Nanobody variants against a bacterial nucleoside-diphosphate kinase

The target was a bacterial nucleoside-diphosphate kinase, an enzyme that transfers phosphate from nucleoside triphosphates to diphosphates.

Target sequence: MTESILLIVKPDGMVKGLAGHVLRRFEETDLKLVGARLAKVTAQLAATHYHHLREKPFFEELINFITGKLYAGQDTVLAFAYTGEDAVRKARAIAGATNPEEADYRSIRGSFGRVTTKGVFENVVHVSSDAIEGEREIKLWFRPEEITTDLFPAVTSGGHSAWADPGGPKTRTGPWPEQNLLS

Starting nanobody, numbered sequentially rather than by an antibody scheme: EVQLVESGGGLVQPGGSLTLSCAASGFTVSSNAMAWYRQAPGKKRELVAGIFSGGSTFYMDSVKGRFTISRDNAKNSVYLQMNSLRAEDTAVYYCATSEYEEFIGFGYGPDLWGQGTLVTVSS

Folding the sequences together gives this model.
């Protein structure tokens, strides 16, 4: 089954200088890299990414983590789109268990992650949890022109591209109207 | 009915020891992250120690080496062994749990709390 996933080097991974190690591990798979960008993680982008957790009492702290407030303001992350056969299982195996202290020692999280003395997971990366989330997350973090293949249907109008599929052609930085900066 | 019931608190002299117990019912302790929090008078509730579903543990810096969290799956219980107690350890101690274990260390991570047990360290 061909699937697509979002891979993010999170702020904890960025400040540790781990981006190259993460990418190297993914080069050992047969997954195809079809998108890569340096992304500024706004509170709005983070809140949309974690929309399913918005009612949890820890939500604000989660937004502060992914927007880099806990890591010297490192709000710039590397985001990658991968596609291929069984991509979710393969990518999650490379990442390792969510708890770095329980992750296989050769996985990204087992090699480079930790649980802090305050119980915070510094687990280096985000990897899409399933194929449905993979598609949603890629469409959120990337414009269609930033993906090198025809992963998902897109519509071009007036020199701008948007994702065509139901369930939201949400843009990578926020609501699509925000990108009309001249108004 | 899902419950956490703490016991084992009391009055102890500086340098002394206590063991706190947390008996869980309505869920299996090995399925969740389990944690001890404490709240001193006039202070925010703070995380003390935790144990994850896979058995790994963590401790706040001020208790590391003095406190030990453990879990007994057969008794569906979690324990906090507190050694070398100090006056600043005086607090109400709460057992807490979260199914979202990656967030147990956030200040608002737990979704279920016990009623607490008082530990007083006084000379």
């Amino acid at each position: 089954m061909t699937e697509s996933i979002l891979l993010i080097v999170k702020p904890d991974g960025m400040v540790k200088g781990l981006a190259g190690h993460v990418l190297r591990r993914f080069e050992e798979t047969d997954l195809k890299l079809v998108g890569a960008r340096l992304a500024k993680v706004t509170a709005q982008l983070a809140a949309t990414h974690y929309h399913h957790l918005r009612e949890k009492p820890f939500f604000e702290e989660l937004i502060n983590f992914i927007t880099g407030k806990l890591y010297a303001g490192q709000d710039t992350v590397l985001a990658f789109a991968y596609t291929g056969e069984d991509a979710v299982r393969k990518a999650r195996a490379i990442a390792g268990a969510t708890n770095p202290e329980e992750a296989d020692y050769r996985s990204i999280r087992g090699s480079f992650g930790r649980v802090t003395t305050k119980g915070v997971f510094e687990n280096v990366v985000h990897v899409s949890s399933d194929a449905i989330e993979g598609e949603r997350e890629i469409k959120l973090w990337f414009r269609p022109e930033e993906i090198t293949t025809d992963l998902f249907p897109a519509v071009t109008s007036g020199g701008h591209s948007a994702w065509a599929d139901p369930g939201g052609p949400k843009t990578r930085t926020g609501p699509w109207p925000e990108q009309n900066l001249l108004s | 009915e899902v419950q956490l019931v703490e016991s084992g608190g009391g009055l102890v002299q500086p340098g002394g020891s206590l063991t706190l117990s947390c008996a869980a019912s309505g869920f299996t302790v090995s399925s969740n992250a389990m944690a001890w929090y404490r709240q001193a008078p006039g202070k925010k509730r703070e995380l003390v120690a935790g144990i994850f579903s896979g058995g790994s543990t963590f401790y706040m810096d001020s208790v590391k080496g003095r406190f030990t969290i453990s879990r007994d799956n057969a008794k569906n219980s979690v324990y906090l062994q507190m050694n070398s107690l100090r006056a600043e350890d005086t607090a109400v101690y709460y057992c807490a749990t979260s199914e979202y274990e990656e967030f147990i260390g956030f200040g608002y991570g737990p979704d279920l709390w016990g009623q607490g047990t008082l530990v007083t360290v006084s000379s």

The site combined a largely helical patch, where target L53, F58 and L62 lay near K56, P57 and E61, with a strand-loop-strand segment from V115 to F121 and the nearby T98, N99 and E102. The nanobody's CDR3 covered the helical patch and reached the strands, while CDR2 met the strands and target N99 and E102. Both chains had an F58 and an E102; mutations always refer to the binder. All structures and binding effects here were computed, not measured.

1. F58L with G105A ranked far lower than the starting design, which remained the parent, meaning the best design so far. Binder F58 had rested against target G119, while binder G105 had grazed target K118, G119 and V120. The variant could not be placed reliably, and this pair alone could not separate the loss of a ring from the addition of a methyl group.

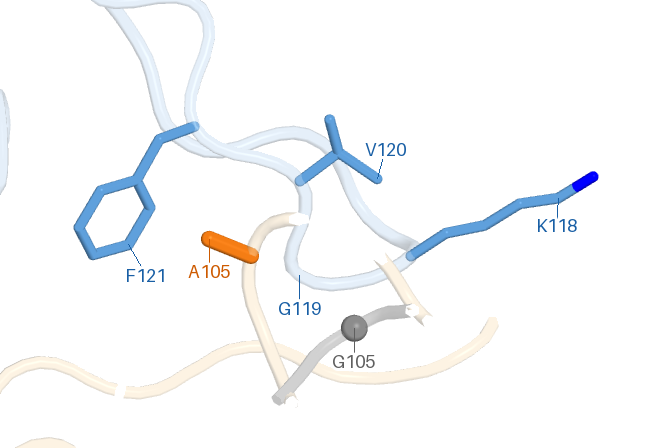
G105A is laid onto the parent's pose near target K118 to F121, with the old side chain gray, the new one orange and target residues blue. In every panel, a dashed line is a polar contact in that particular model; the text counts only contacts that most of the models share.

2. F52T was predicted to diminish binding greatly. In the parent, this CDR2 phenylalanine had lain against target V115 and F121. With threonine, no dependable pose emerged, plausibly because a short, partly polar side chain could not cover those hydrophobic residues.

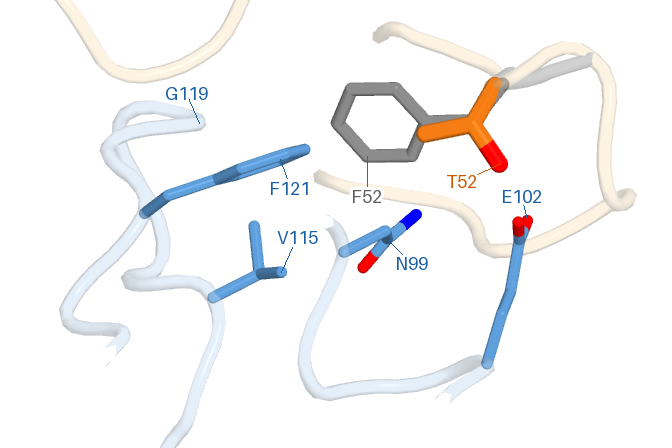
F52T is overlaid on the parent's pose beside target V115, G119 and F121.

3. Combining G54D and Y59F in CDR2 gave a variant that ranked far lower. Its pose was uncertain. The backbone of binder G54 had hydrogen-bonded to target E102, whereas binder Y59 had only brushed target T117. An aspartate so near a glutamate may have been repelled, although neither mutation was tested alone.

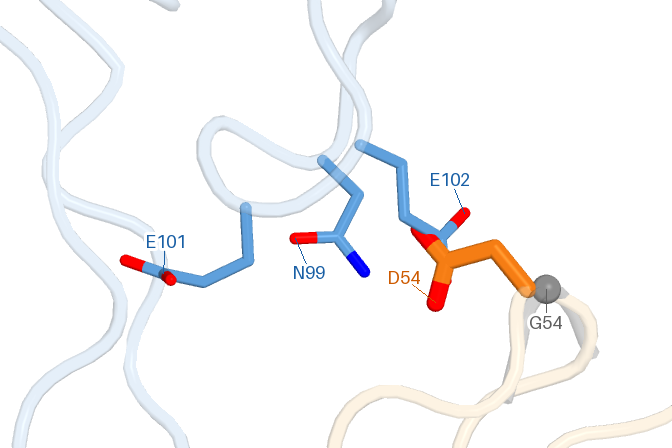
G54D is laid onto the parent's pose near target N99, E101 and E102.

4. Y108K, in CDR3, sharply diminished predicted binding. The tyrosine had leaned on target P57 and made a backbone hydrogen bond to target E61. The lysine variant had no trustworthy pose, so a flexible, charged chain was perhaps a poor partner for the proline ring, despite the nearby acid.

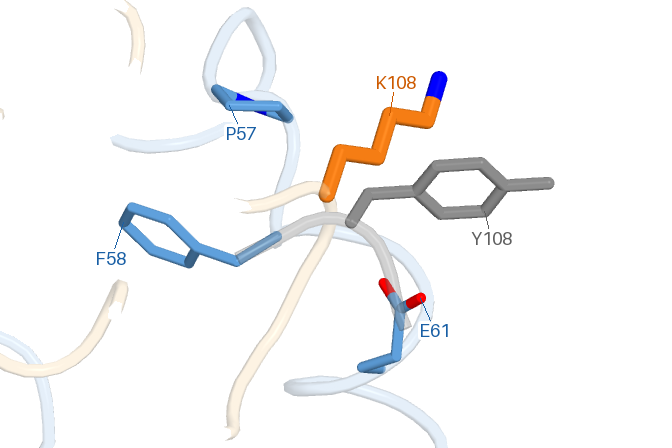
Y108K is shown with target P57, F58 and E61.

5. G107E ranked higher and became the parent. This CDR3 position kept its backbone hydrogen bond to target E61, but now put a negative charge near that glutamate, which would ordinarily be unfavorable. Over in CDR2, binder S56 gained packing and a backbone hydrogen bond with target E102. The local contacts did not explain the improvement, though a small resettling of the binder may have contributed.

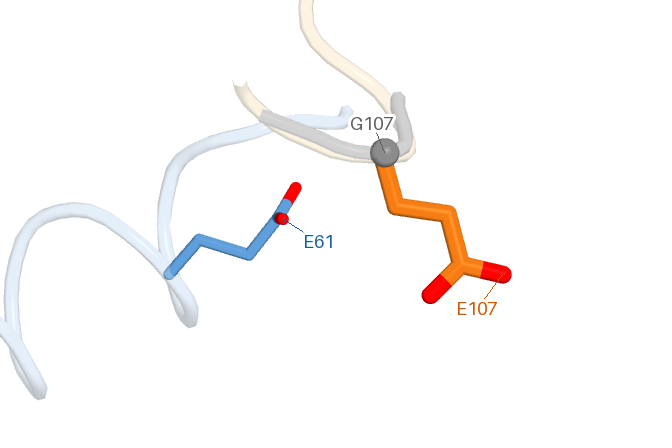
G107E is shown beside target E61.

6. Together, G55A and Y100A ranked far lower than the new parent. Binder G55 had made only marginal contact with target E102, but binder Y100 had covered target L53, K56 and F58. The variant's placement was unreliable. Removing the large ring seemed the likelier cause, though replacing a glycine could also have strained CDR2.

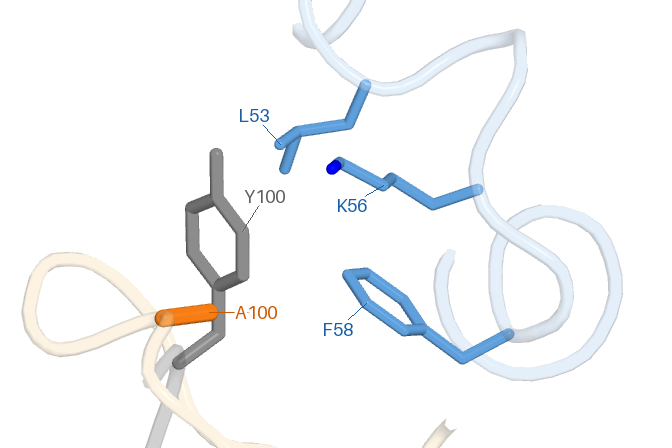
Y100A is overlaid on the parent's pose beside target L53, K56 and F58.

7. With E107H, predicted binding was greatly diminished. The parent's backbone hydrogen bond to target E61 gave way to a complex with no settled pose. Removing a like charge might have been expected to help, so simple charge matching did not account for this position, and the contacts offered no other explanation.

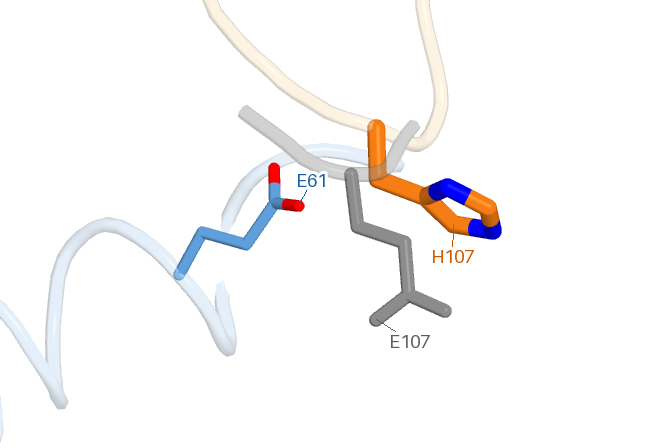
E107H is shown next to target E61.

8. The variant carrying G54Y and F103D ranked far lower. Binder F103, in CDR3, had nestled among target L53, F58 and L62, while binder G54 had just reached target E102. No convincing pose remained. Burying a carboxylate in a hydrophobic patch is usually costly, but a bulky tyrosine replacing glycine could have shared the blame.

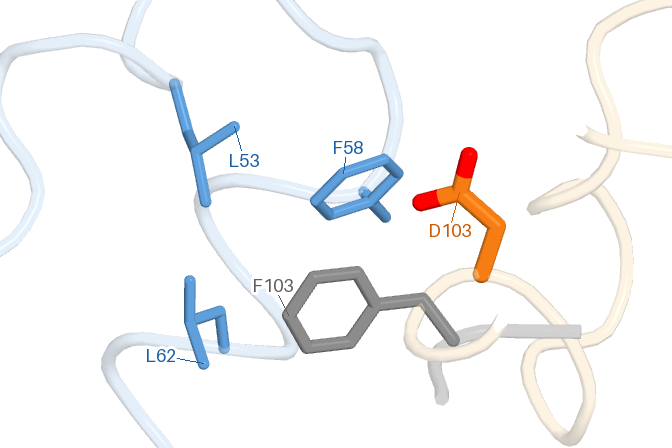
F103D is laid onto the parent's pose among target L53, F58 and L62.

9. F106M plus Y108F was predicted to diminish binding. Binder F106 had spanned target F58, E61, L62 and V120, linking helix and strand, whereas methionine reached only E61. Binder F108 still touched target P57 but lacked the backbone hydrogen bond to E61. Either loss in CDR3 could have mattered.

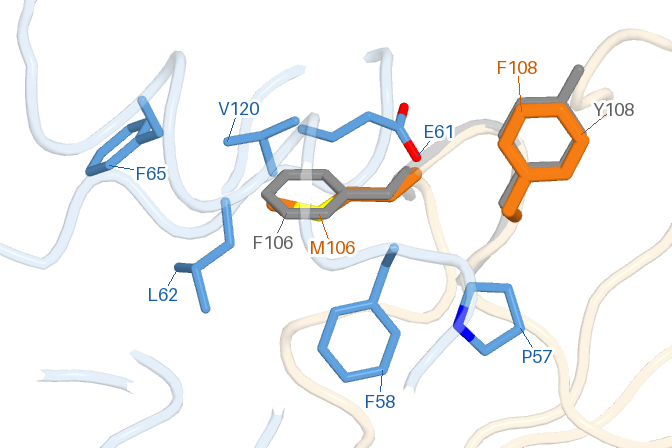
F106M and Y108F are shown with target P57, F58, E61, L62, F65 and V120.

10. F58W with Y108N ranked far higher, and both mutations were carried forward. Binder F58 had contacted target V115 and G119. The larger tryptophan also reached T117 and K118 and hydrogen-bonded to the backbone of target T116, as an indole NH can and a phenyl ring cannot. Binder N108 kept the contacts with target P57 and E61 and added a backbone-to-backbone hydrogen bond with target F58, while binder F52 lost touch with target V115. Both mutated positions gained contacts, so neither could take sole credit.

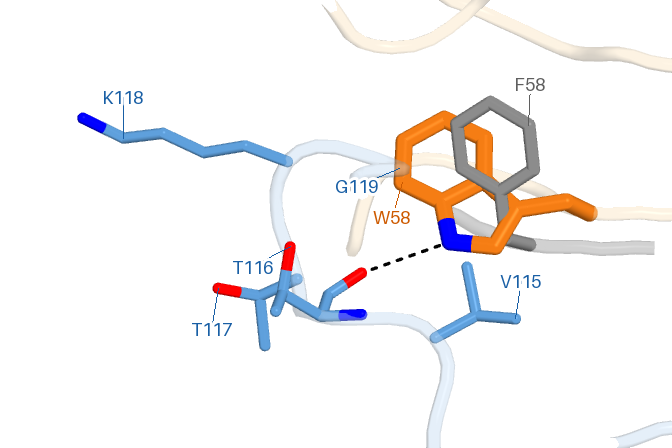
F58W is shown against target V115 to G119.

11. Y100E and D111Y together ranked lower than this parent. Glutamate at binder position 100 still met target F58 but gave up L53 and K56. Binder D111 had skimmed target K56, P57 and F58, and its replacement found no lasting contact. Binder E102 gained a salt bridge to target K10 and a hydrogen bond to target N123, which apparently did not make up for the lost packing.

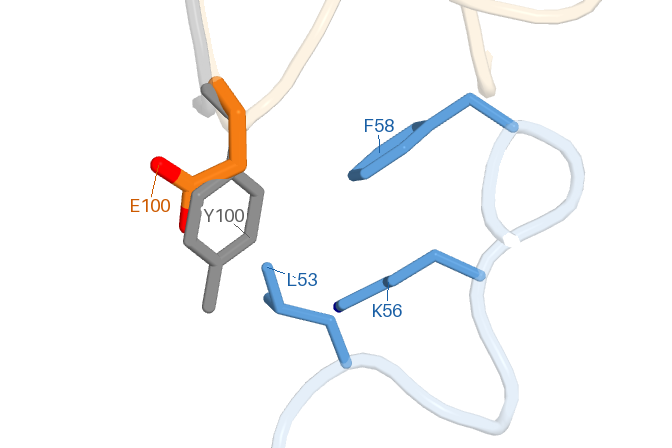
Y100E is shown with target L53, K56 and F58.

12. W58L with N108Y left the ranking essentially unchanged, and the parent was kept. Leucine touched only target T117, and the hydrogen bonds to the backbones of target T116 and F58 disappeared. In possible compensation, binder framework residue L47 met target K118, and the backbone of binder G55 bonded to target E102. Tryptophan was therefore not indispensable. Tolerance of leucine here also cast suspicion on G105A in variant 1, although the parents differed.

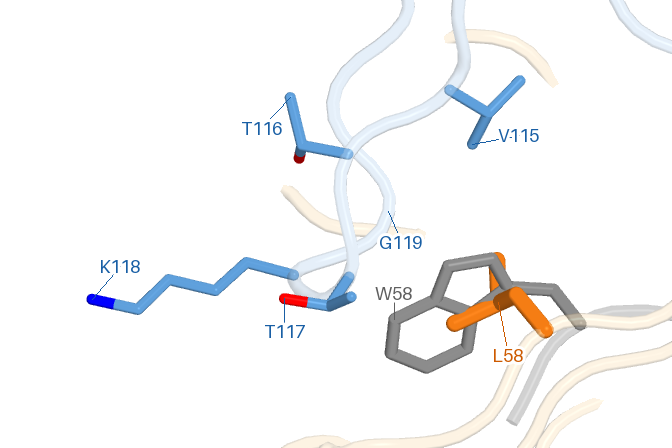
W58L is shown beside target V115 to G119.

13. Introducing Y100W and E101Y diminished predicted binding by a wide margin. Binder Y100 had lain across target L53, K56 and F58, and binder E101 had sat near the like-charged target E102. The variant could not be positioned with confidence. Any relief of repulsion may have been outweighed by added bulk at either CDR3 position.

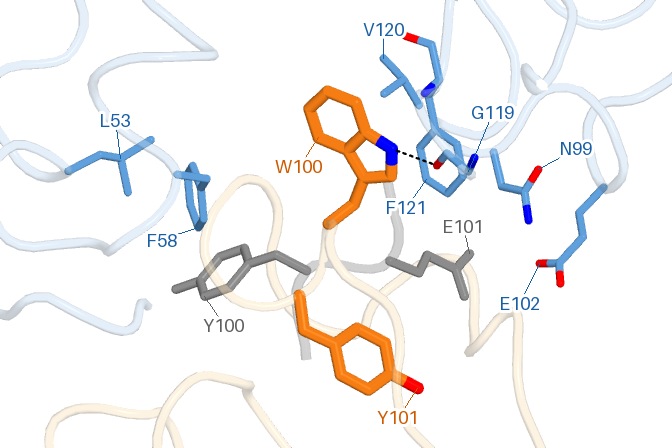
Y100W and E101Y are shown with target L53, F58, N99, E102 and F121.

14. G105Q alone ranked far lower. Where glycine had barely met target K118 to V120, glutamine pressed against V120 and F121 and hydrogen-bonded to the F121 backbone. However, binder F103 lost target L62, and binder F106 lost target F65 and V120. Binder V2 and F27 now touched target W176, and binder F52 touched target N99, suggesting a shifted pose. The new side chain probably won its contacts by displacing its aromatic neighbors.

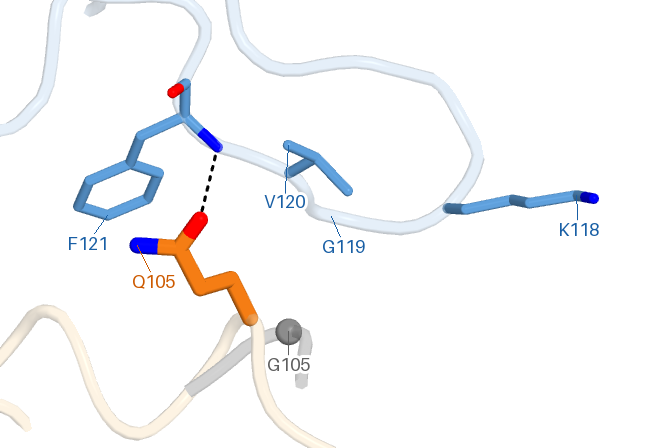
G105Q is shown against target K118 to F121.

15. F103M ranked about level with the parent and was not retained. Methionine contacted target F58 and L62 just as phenylalanine had, suggesting that a flexible hydrophobic chain could stand in for the ring. Binder G55 gained a backbone hydrogen bond to target E102, while binder Y100 lost target K56 and binder F106 lost target F58 and L62.

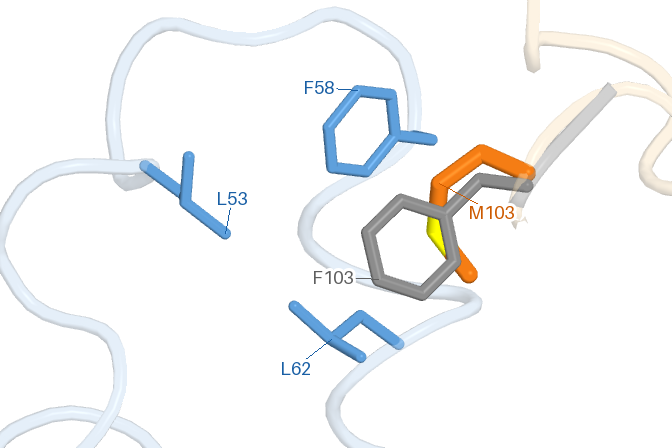
F103M is shown among target L53, F58 and L62.

16. F52Y with F103Y was predicted to boost binding, and both mutations were kept. Binder Y52 still lay on target F121, and binder Y103 on target F58 and L62. Each preserved a ring while adding a hydroxyl, but no new hydrogen bond appeared. The contacts revealed neither the reason for the gain nor which mutation supplied it.

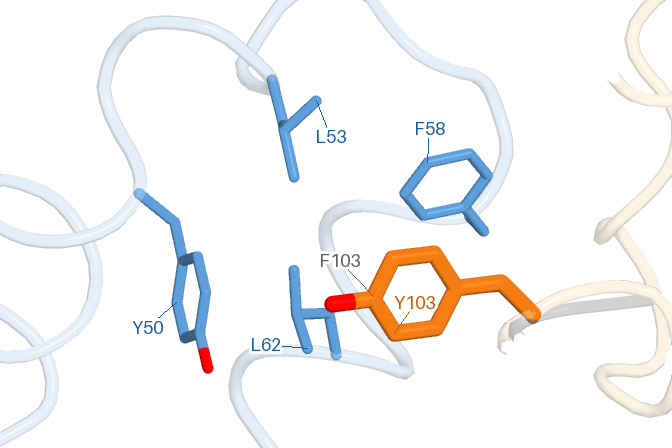
F103Y is shown with target Y50, L53, F58 and L62.

Variant 16 was the best design overall. Carrying F52Y, F58W, F103Y, G107E and Y108N, it ranked far higher than the start and had a confidently modelled interface.

Final sequence: EVQLVESGGGLVQPGGSLTLSCAASGFTVSSNAMAWYRQAPGKKRELVAGIYSGGSTWYMDSVKGRFTISRDNAKNSVYLQMNSLRAEDTAVYYCATSEYEEYIGFENGPDLWGQGTLVTVSS

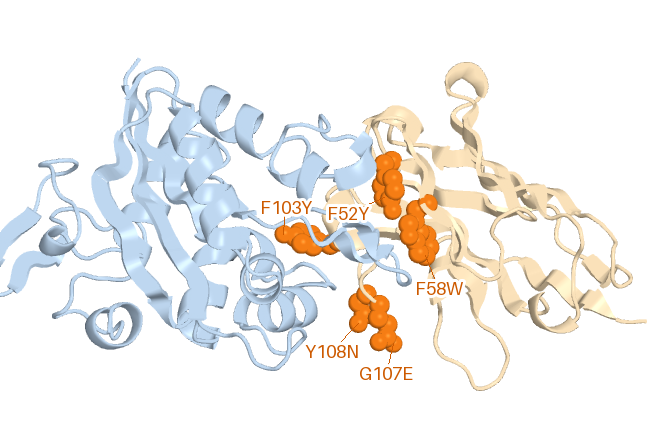
The whole final complex is shown with the target pale blue, the binder pale orange and side chains that differ from the start as orange spheres.

Against this target, the predictions favored broad hydrophobic cover of the helical patch by CDR3. That meant tyrosine at binder position 100, an aromatic ring or methionine at 103, and phenylalanine at 106 reaching across to target V120. On the strands, they favored an aromatic ring at binder position 52 against target F121. Binder W58 with N108 added hydrogen bonds to the target's backbone, although L58 with Y108 ranked similarly. Binder G54 and S56 supplied hydrogen bonds around target N99 and E102, and the backbone at binder 107 and 108 held target E61, with glutamate preferred at 107 despite its charge.

The predictions disfavored threonine at binder position 52, glutamine in place of G105, histidine at 107 and lysine at 108. Paired mutations argued less firmly against replacing binder G54 or Y100, or putting an acid at 103. Extra contacts alone did not ensure a higher rank, and the favored variants kept the main hydrophobic packing in place.